A phenylalanine sits on a loop of the molybdenum cofactor biosynthesis protein MoaE, from Candidatus Verstraetearchaeota, offering a greasy ring among charged neighbours. It is part of the target site for an 80-residue minibinder, whose variants are ranked here. Every structure and outcome below is computed, not measured.

Target sequence: MPIGILAKKDDPVSLESLIKMVKDGVRGKNCGSIVTFTGVVRGRTPDGKKVEKLEYEVFEEAARKALNDMSKAISFISGVLDVAICHRYGTFTPGEEVLYIVIATERSEAALETLRLAVNRVKHEIPIWKKEHTAEGSYWVDIS

Starting binder: GVKRYKLPDDDDYFDDDEDESPKEKRFSRASVKLVRIFKEIYFKLADKSDELGLDLDEVKKILSKLLVKVIDEVEREIFQ

The predicted pose of the binder on its target:
Amino acid sequence: MPIGILAKKDDPVSLESLIKMVKDGVRGKNCGSIVTFTGVVRGRTPDGKKVEKLEYEVFEEAARKALNDMSKAISFISGVLDVAICHRYGTFTPGEEVLYIVIATERSEAALETLRLAVNRVKHEIPIWKKEHTAEGSYWVDIS
Amino acid sequence: GVKRYKLPDDDDYFDDDEDESPKEKRFSRASVKLVRIFKEIYFKLADKSDELGLDLDEVKKILSKLLVKVIDEVEREIFQ
């Protein structure tokens, strides 16, 4: 069963729990691949500035709906068996994890292509935006 | 203050998955535009929040609820 989760930094959601959920959901199906993606707060901006902390701001109700709708939509792609997506919000420091994507497919090529699509859709279609705090200032970032 | 960013150009976003229908592609583009518009509204209100006496947490809640309703209307128009 596809699922989309909006979680605070300390909500008890782990990549391991999402993998288990997906494995249980595809039991008895012709699953040939499971791929995962973990989005991590980077230590530097693309122009080299040191990131001191990162804030994710959200439209909460819309983001919950969008994550669930997106997980369902991706699960209907041919060859996709199950999808779990979790995006966190709040304040983070470099190295902390903010995004989990788990996708199960019949074949490995479908897993890789679907993961690329899912990462792109999360960045563009979910009403979440981030603010990077550096020694030189704070900047809102729409696409990372 | 909140620093304003140029929103991504929706003309550069596309999905080359051949299994996605034209209606699904149209809905995805509409959703991206709606999210962009609501973010811009929020940033403009945040920029004037002291002048207007705005509670930014409540503004975010209101905009979030409105965005859900607008996306639902767009979905109905495209898929119904």

The binder's second and third helices surround that ring, target F59, while its N-terminal loop lies along target Y139, W140 and V141. All edits are to the binder. Each variant is built on and compared with the reference, the best design so far, which begins as the starting binder.

## Variant 1: Y5T and F38V

Binder Y5, in the N-terminal loop, rests against target Y139, W140 and V141, and F38 in helix 2 meets target F59. Together these edits yield a far looser predicted binder. No reliable bound arrangement emerges. Both trade a ring for a small branched side chain, so either could cost buried surface.

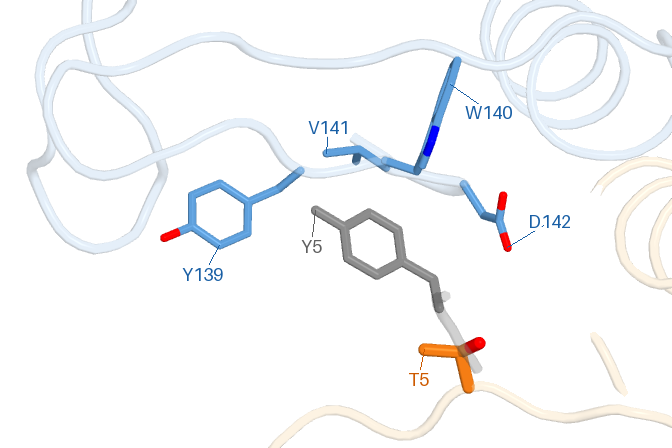
Y5T laid onto the reference pose near target Y139, W140 and V141, with the old side chain gray, the new one orange and target residues blue. Throughout, dashed lines are the polar contacts of just the one model drawn; some don't hold up in repeat predictions, and the text doesn't count them.

## Variant 2: K3A and F38V

Binder K3, in the same loop, leans on target Y139, while F38 touches target F59. With K3A and F38V, predicted affinity falls sharply, and the binder's placement becomes uncertain. F38V is common to both variants so far, which makes it a suspect, though neither isolates it.

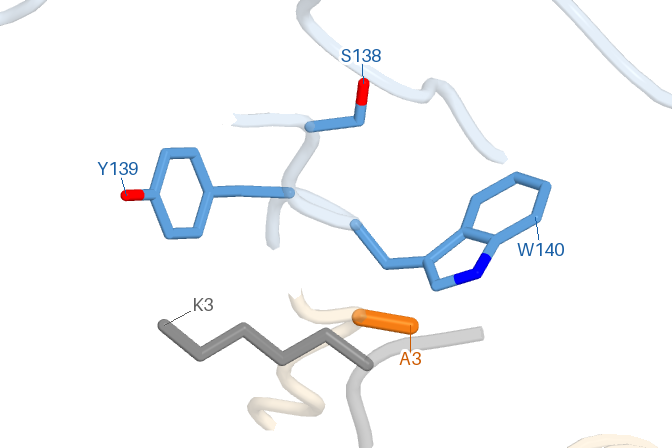
K3A beside target S138, Y139 and W140.

## Variant 3: S28R

In helix 2, binder S28 hydrogen-bonds to target E125. The prediction for S28R is much worse affinity, with no dependable picture of the complex. Arginine might seem a natural partner for glutamate, but it is probably too long for a gap that serine already spans.

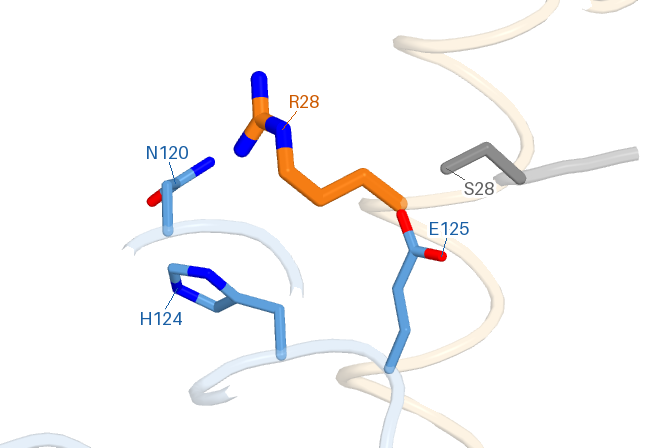
S28R laid onto the reference pose near target N120, H124 and E125.

## Variant 4: V35Y

Binder V35, midway along helix 2, sits against target P127. With V35Y, the modelled hold on the target loosens greatly. The binder finds no clear seat, perhaps because a bulky ring here props the helix away from the surface.

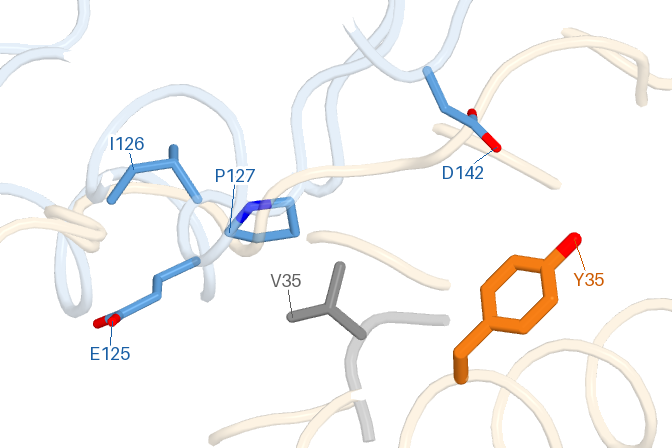
V35Y laid onto the reference pose near target E125, I126 and P127.

## Variant 5: Y5L

This edit changes only binder Y5, the ring lying across target Y139, W140 and V141. It is predicted to yield a much looser binder, and its contacts cannot be assigned reliably. Leucine is hydrophobic, so greasiness alone seems unable to replace tyrosine.

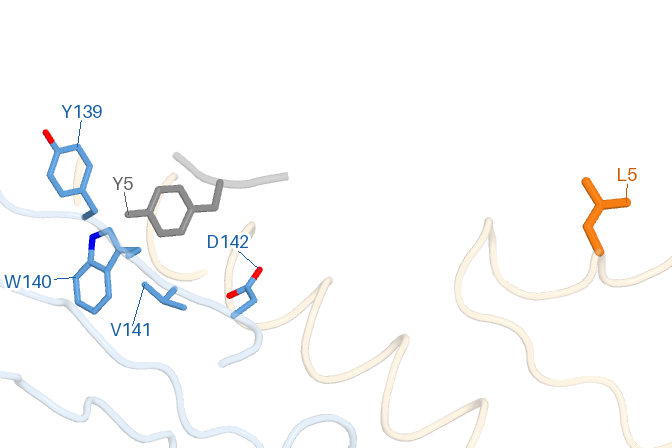
Y5L laid onto the reference pose near target Y139, W140 and V141.

## Variant 6: D16Q

Binder D16, in helix 1, has no lasting contact with the target. With D16Q, computed affinity stays about where it was, and the edit is not kept. Glutamine finds no partner either, which may be why it matters little. Elsewhere, binder F43 picks up target I143 without evident benefit.

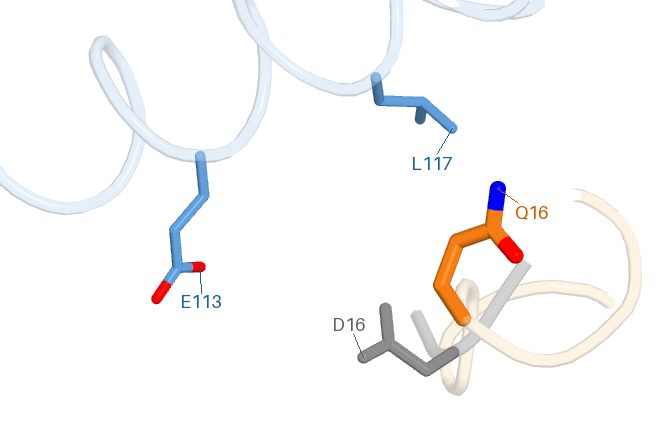
D16Q with target E113 and L117.

## Variant 7: L7H and V35K

Binder L7 in helix 1 makes no consistent target contact, whereas V35 touches target P127. Expected affinity for this pair is much worse, and the complex is poorly defined. A long, charged lysine plausibly fits position 35 as badly as tyrosine does, although L7H may contribute.

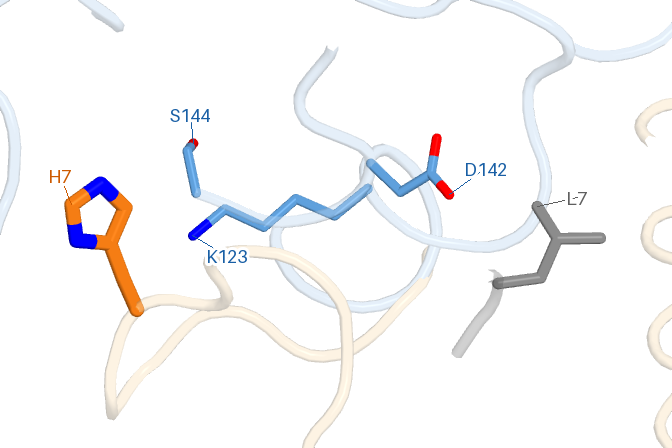
L7H laid onto the reference pose near target K123, D142 and S144.

## Variant 8: S64V

Binder S64, in helix 3, touches target F59 and hydrogen-bonds to the target backbone at F59, E61 and A62. With S64V, the predicted hold loosens drastically. No trustworthy pose remains. Valine has no hydroxyl, so it probably leaves those backbone groups without a partner.

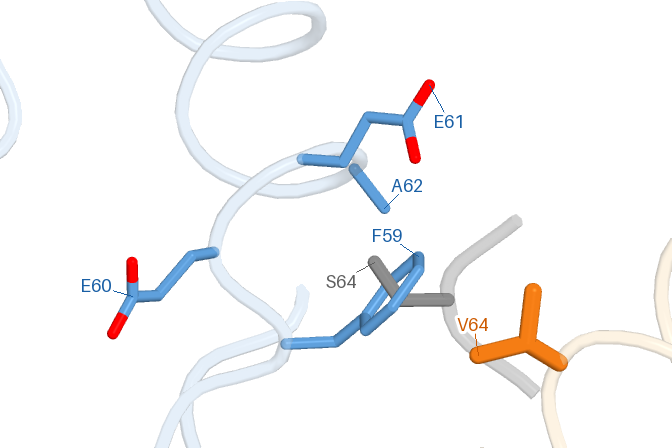
S64V beside target F59, E60, E61 and A62.

## Variant 9: Y5M

Methionine now replaces the binder tyrosine that covers target Y139, W140 and V141. Y5M yields a far looser binder in the prediction, with no settled placement. Since a flexible chain does not substitute any more than leucine does, this reference seems to need tyrosine's flat ring or its hydroxyl.

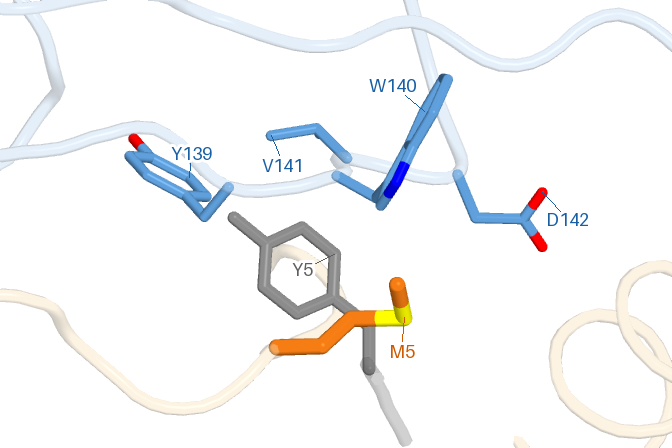
Y5M beside target Y139, W140 and V141.

## Variant 10: V2E and Y13V

Binder V2, in the N-terminal loop, touches target W140, and Y13 in helix 1 lies against target N120 and H124. With V2E and Y13V, predicted affinity rises, and both edits enter the reference.

E2 has no steady partner, and V13 only grazes target N120. The gains appear elsewhere: binder D16 and E24 form salt bridges with target R116 and R121 respectively, and binder E20 meets target L117. Binder S64 loses its bond to the backbone of target F59. The edits may let the binder's acidic stretch settle against the target's arginines.

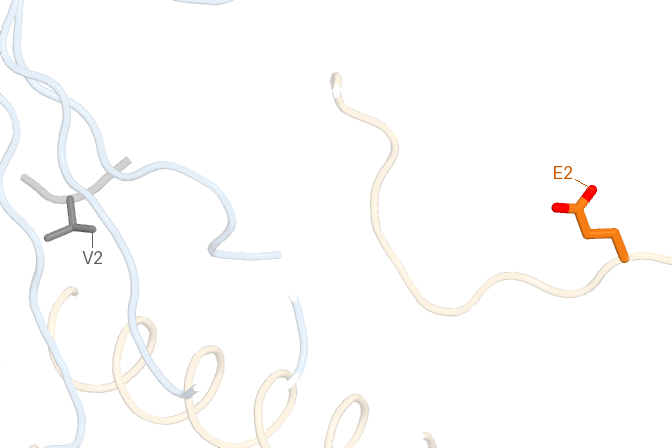
V2E, with the old binder laid onto the new pose and no target residue near enough to draw.

## Variant 11: E2V

This edit returns binder E2, which has no regular target contact, to valine while keeping V13. Computed affinity is much worse, so E2 stays.

Valine makes no steady contact either. Binder S64 gains a bond to the backbone of target E60, but both recent salt bridges and the contact with target L117 vanish. Glutamate at position 2 therefore matters in this background, though its own contacts do not explain why.

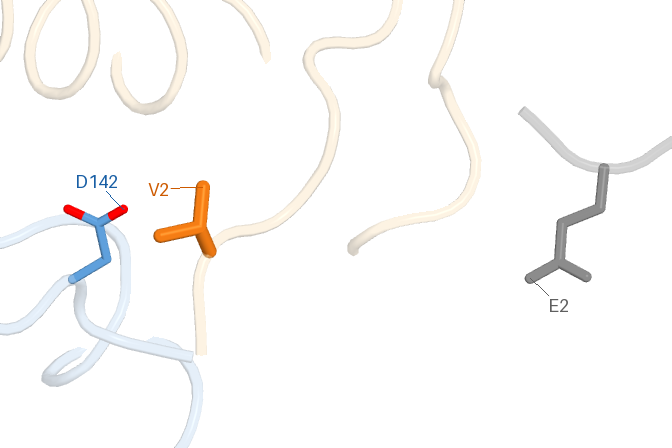
E2V near target D142, with the old binder laid onto the new pose.

## Variant 12: F38D and V68I

Binder F38 adjoins target F59, and V68 in helix 3 nestles among target E61, A62 and K65. With both edits, the modelled hold loosens severely, leaving no credible pose. Putting a charge against the target's ring is a likely cost, but the larger isoleucine could also crowd its neighbours.

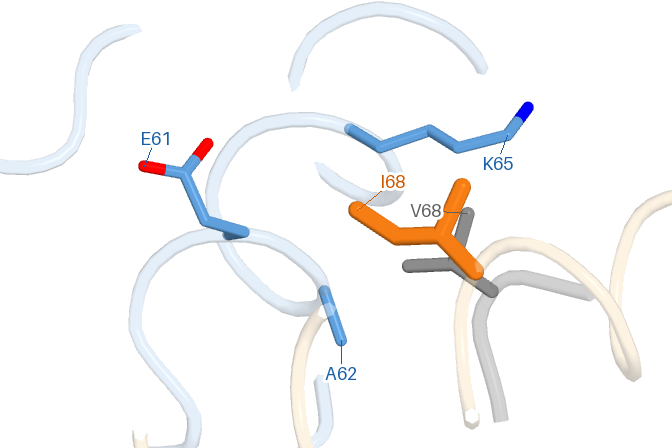
V68I beside target E61, A62 and K65.

## Variant 13: E20W and Y42S

Binder E20, in the loop before helix 2, touches target I77 and L117 and forms a salt bridge with target R121. Binder Y42, in helix 2, spans target F59 and W129. These edits yield a much looser predicted binder.

W20 lies on target L117 and R121 but cannot pair charges, and S42 reaches only target F59. Binder K39 loses its contact with target P127 and its bond to the backbone of target I128, and the bridge to target R116 goes too. The missing charge, the missing ring or both could be responsible.

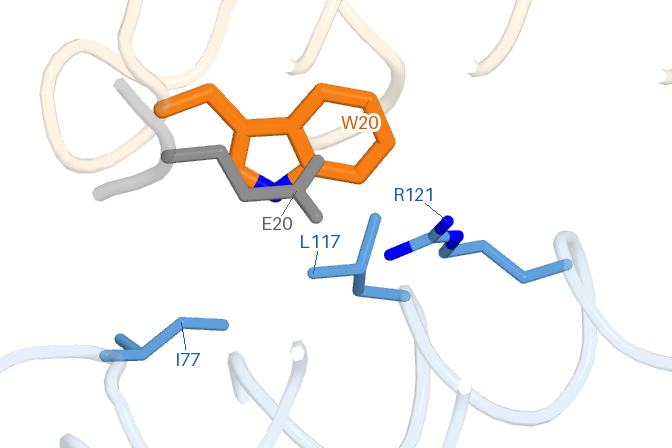
E20W beside target I77, L117 and R121.

## Variant 14: E18F

Binder E18, in helix 1, has no stable partner on the target. With E18F, expected affinity rises, and this variant becomes the reference.

F18 settles against target A110 and the pose shifts. Binder E20 now also lies along target R121, while binder D16 loses its bridge to target R116 and binder D19 leaves target I77. Covering a small nonpolar patch with a ring apparently outweighs those losses.

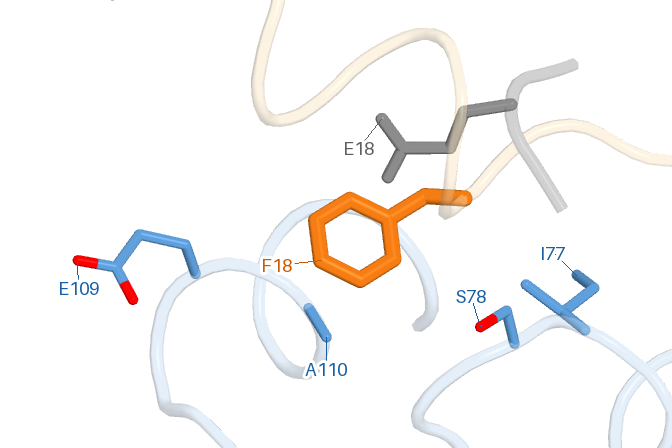
E18F near target I77, S78, E109 and A110, with the old binder laid onto the new pose.

## Variant 15: E2V and L7D

Neither binder E2 nor L7 touches the target consistently. The prediction for this pair is worse affinity, so neither edit is kept.

The binder moves, bringing V2 onto target W140 and D7 against target V141, with a salt bridge from D7 to target R42. Binder K3 engages target Y139 and W140, and binder R4 pairs with target D142. However, binder E20 loses its packing against target I77 and R121, and binder F43 leaves target I143. The N-terminal gains may come at the expense of more valuable contacts.

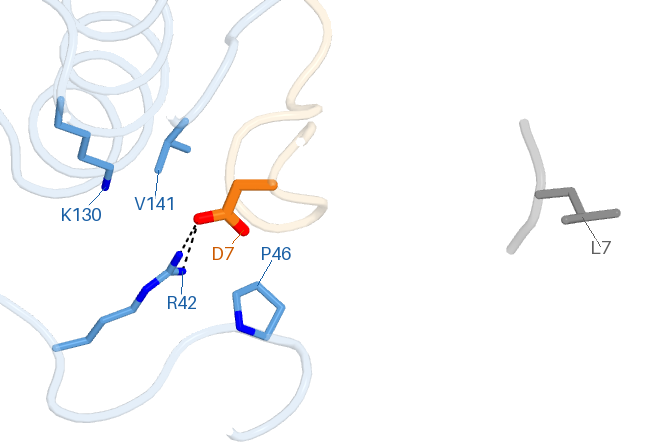
L7D near target R42, P46, K130 and V141, with the old binder laid onto the new pose.

## Variant 16: F43Y and S64N

Binder F43, in helix 2, contacts target W129, W140 and I143. Binder S64 touches target F59 and bonds to the backbone of target E61 and A62. With these edits, the predicted hold loosens.

Y43 keeps both tryptophans but loses target I143, while N64 preserves the backbone bonds and also presses on target E61. Binder L67 gains target F59 and binder E75 pairs with target K65, but binder Y42, K60 and V68 lose target F59, W129 and K65 respectively. Either larger side chain may be disturbing a close fit.

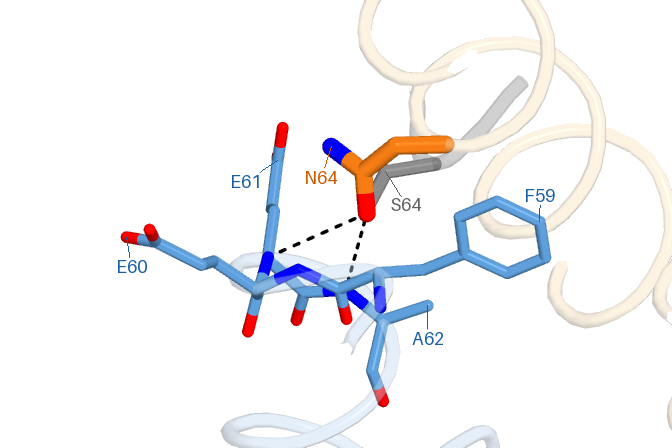
S64N beside target F59, E60, E61 and A62.

## Variant 17: F38Y and D72P

Binder F38 rests on target F59, and D72 in helix 3 forms a salt bridge with target K65. The pair yields a looser binder in the model.

Y38 still meets target F59, but P72 hardly reaches target K65. In the shifted pose, binder F14 gains target R116 and N120, while packing against target R121, A73 and I143 is reduced. Proline removes a charge pair and tends to disrupt helices, making it a plausible cause, though F38Y cannot be cleared.

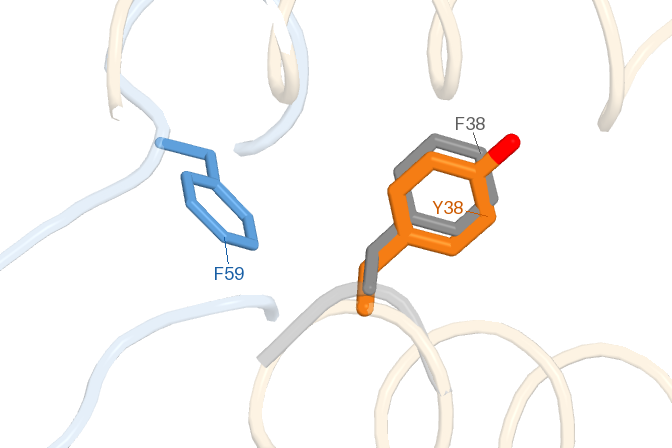
F38Y beside target F59.

## Variant 18: E24Q and V68D

Binder E24, in helix 2, touches target A73 and pairs with target R121, while V68 sits against target E61, A62 and K65. With these edits, computed affinity falls steeply.

The pose shifts, and both new side chains only brush the target. Binder L67 gains target F59, but binder E20 loses packing with target L117 and R121, and binder S31 leaves target E125. Glutamine cannot form the salt bridge, and aspartate may be repelled by target E61, so both edits could hurt.

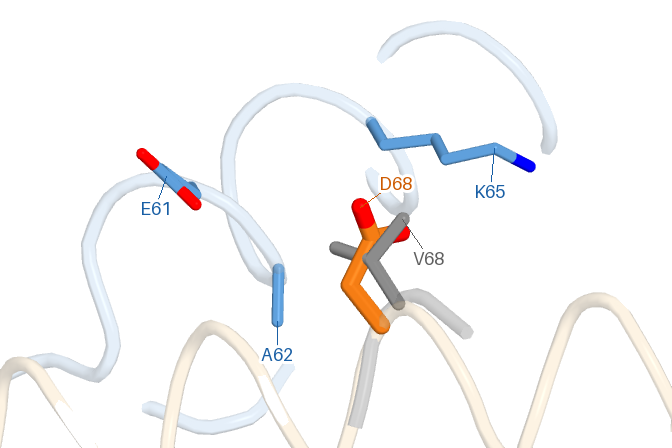
V68D beside target E61, A62 and K65.

## What this target wants

The best design overall is variant 14, which carries V2E, Y13V and E18F and is predicted to bind far better than the start, with a confidently modelled interface.

Final binder: GEKRYKLPDDDDVFDDDFDESPKEKRFSRASVKLVRIFKEIYFKLADKSDELGLDLDEVKKILSKLLVKVIDEVEREIFQ

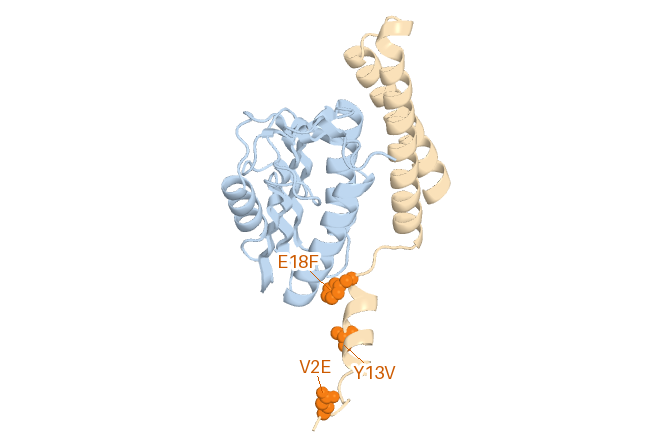
The final complex, with the target pale blue, the binder pale orange and the side chains of V2E, Y13V and E18F as orange spheres.

The predictions favor a hydrophobic core, with binder F38, Y42 and L63 around target F59 and binder F43 against target W129 and W140. Beside it they favor compact side chains: valines at binder positions 35 and 68, and serines at 28 and 64 that bond to target E125 and the target backbone. Binder K39 adds a bond to the backbone of target I128. Single edits support S28, V35 and S64, while the case for the others rests on contacts or paired edits.

Around the rim, the predictions favor matched charges, with binder E20 and E24 facing target R121, binder K60 facing target E57 and binder D72 facing target K65. They also favor phenylalanine at binder position 18, over target A110, and glutamate at position 2, whose effect seems indirect. Binder Y5 matters in the starting design, although it is not among the final contacts.

The predictions argue against bulk at the compact positions, and less directly against shrinking the core rings, putting charge on nonpolar contacts, neutralizing the rim's salt bridges or placing proline in helix 3.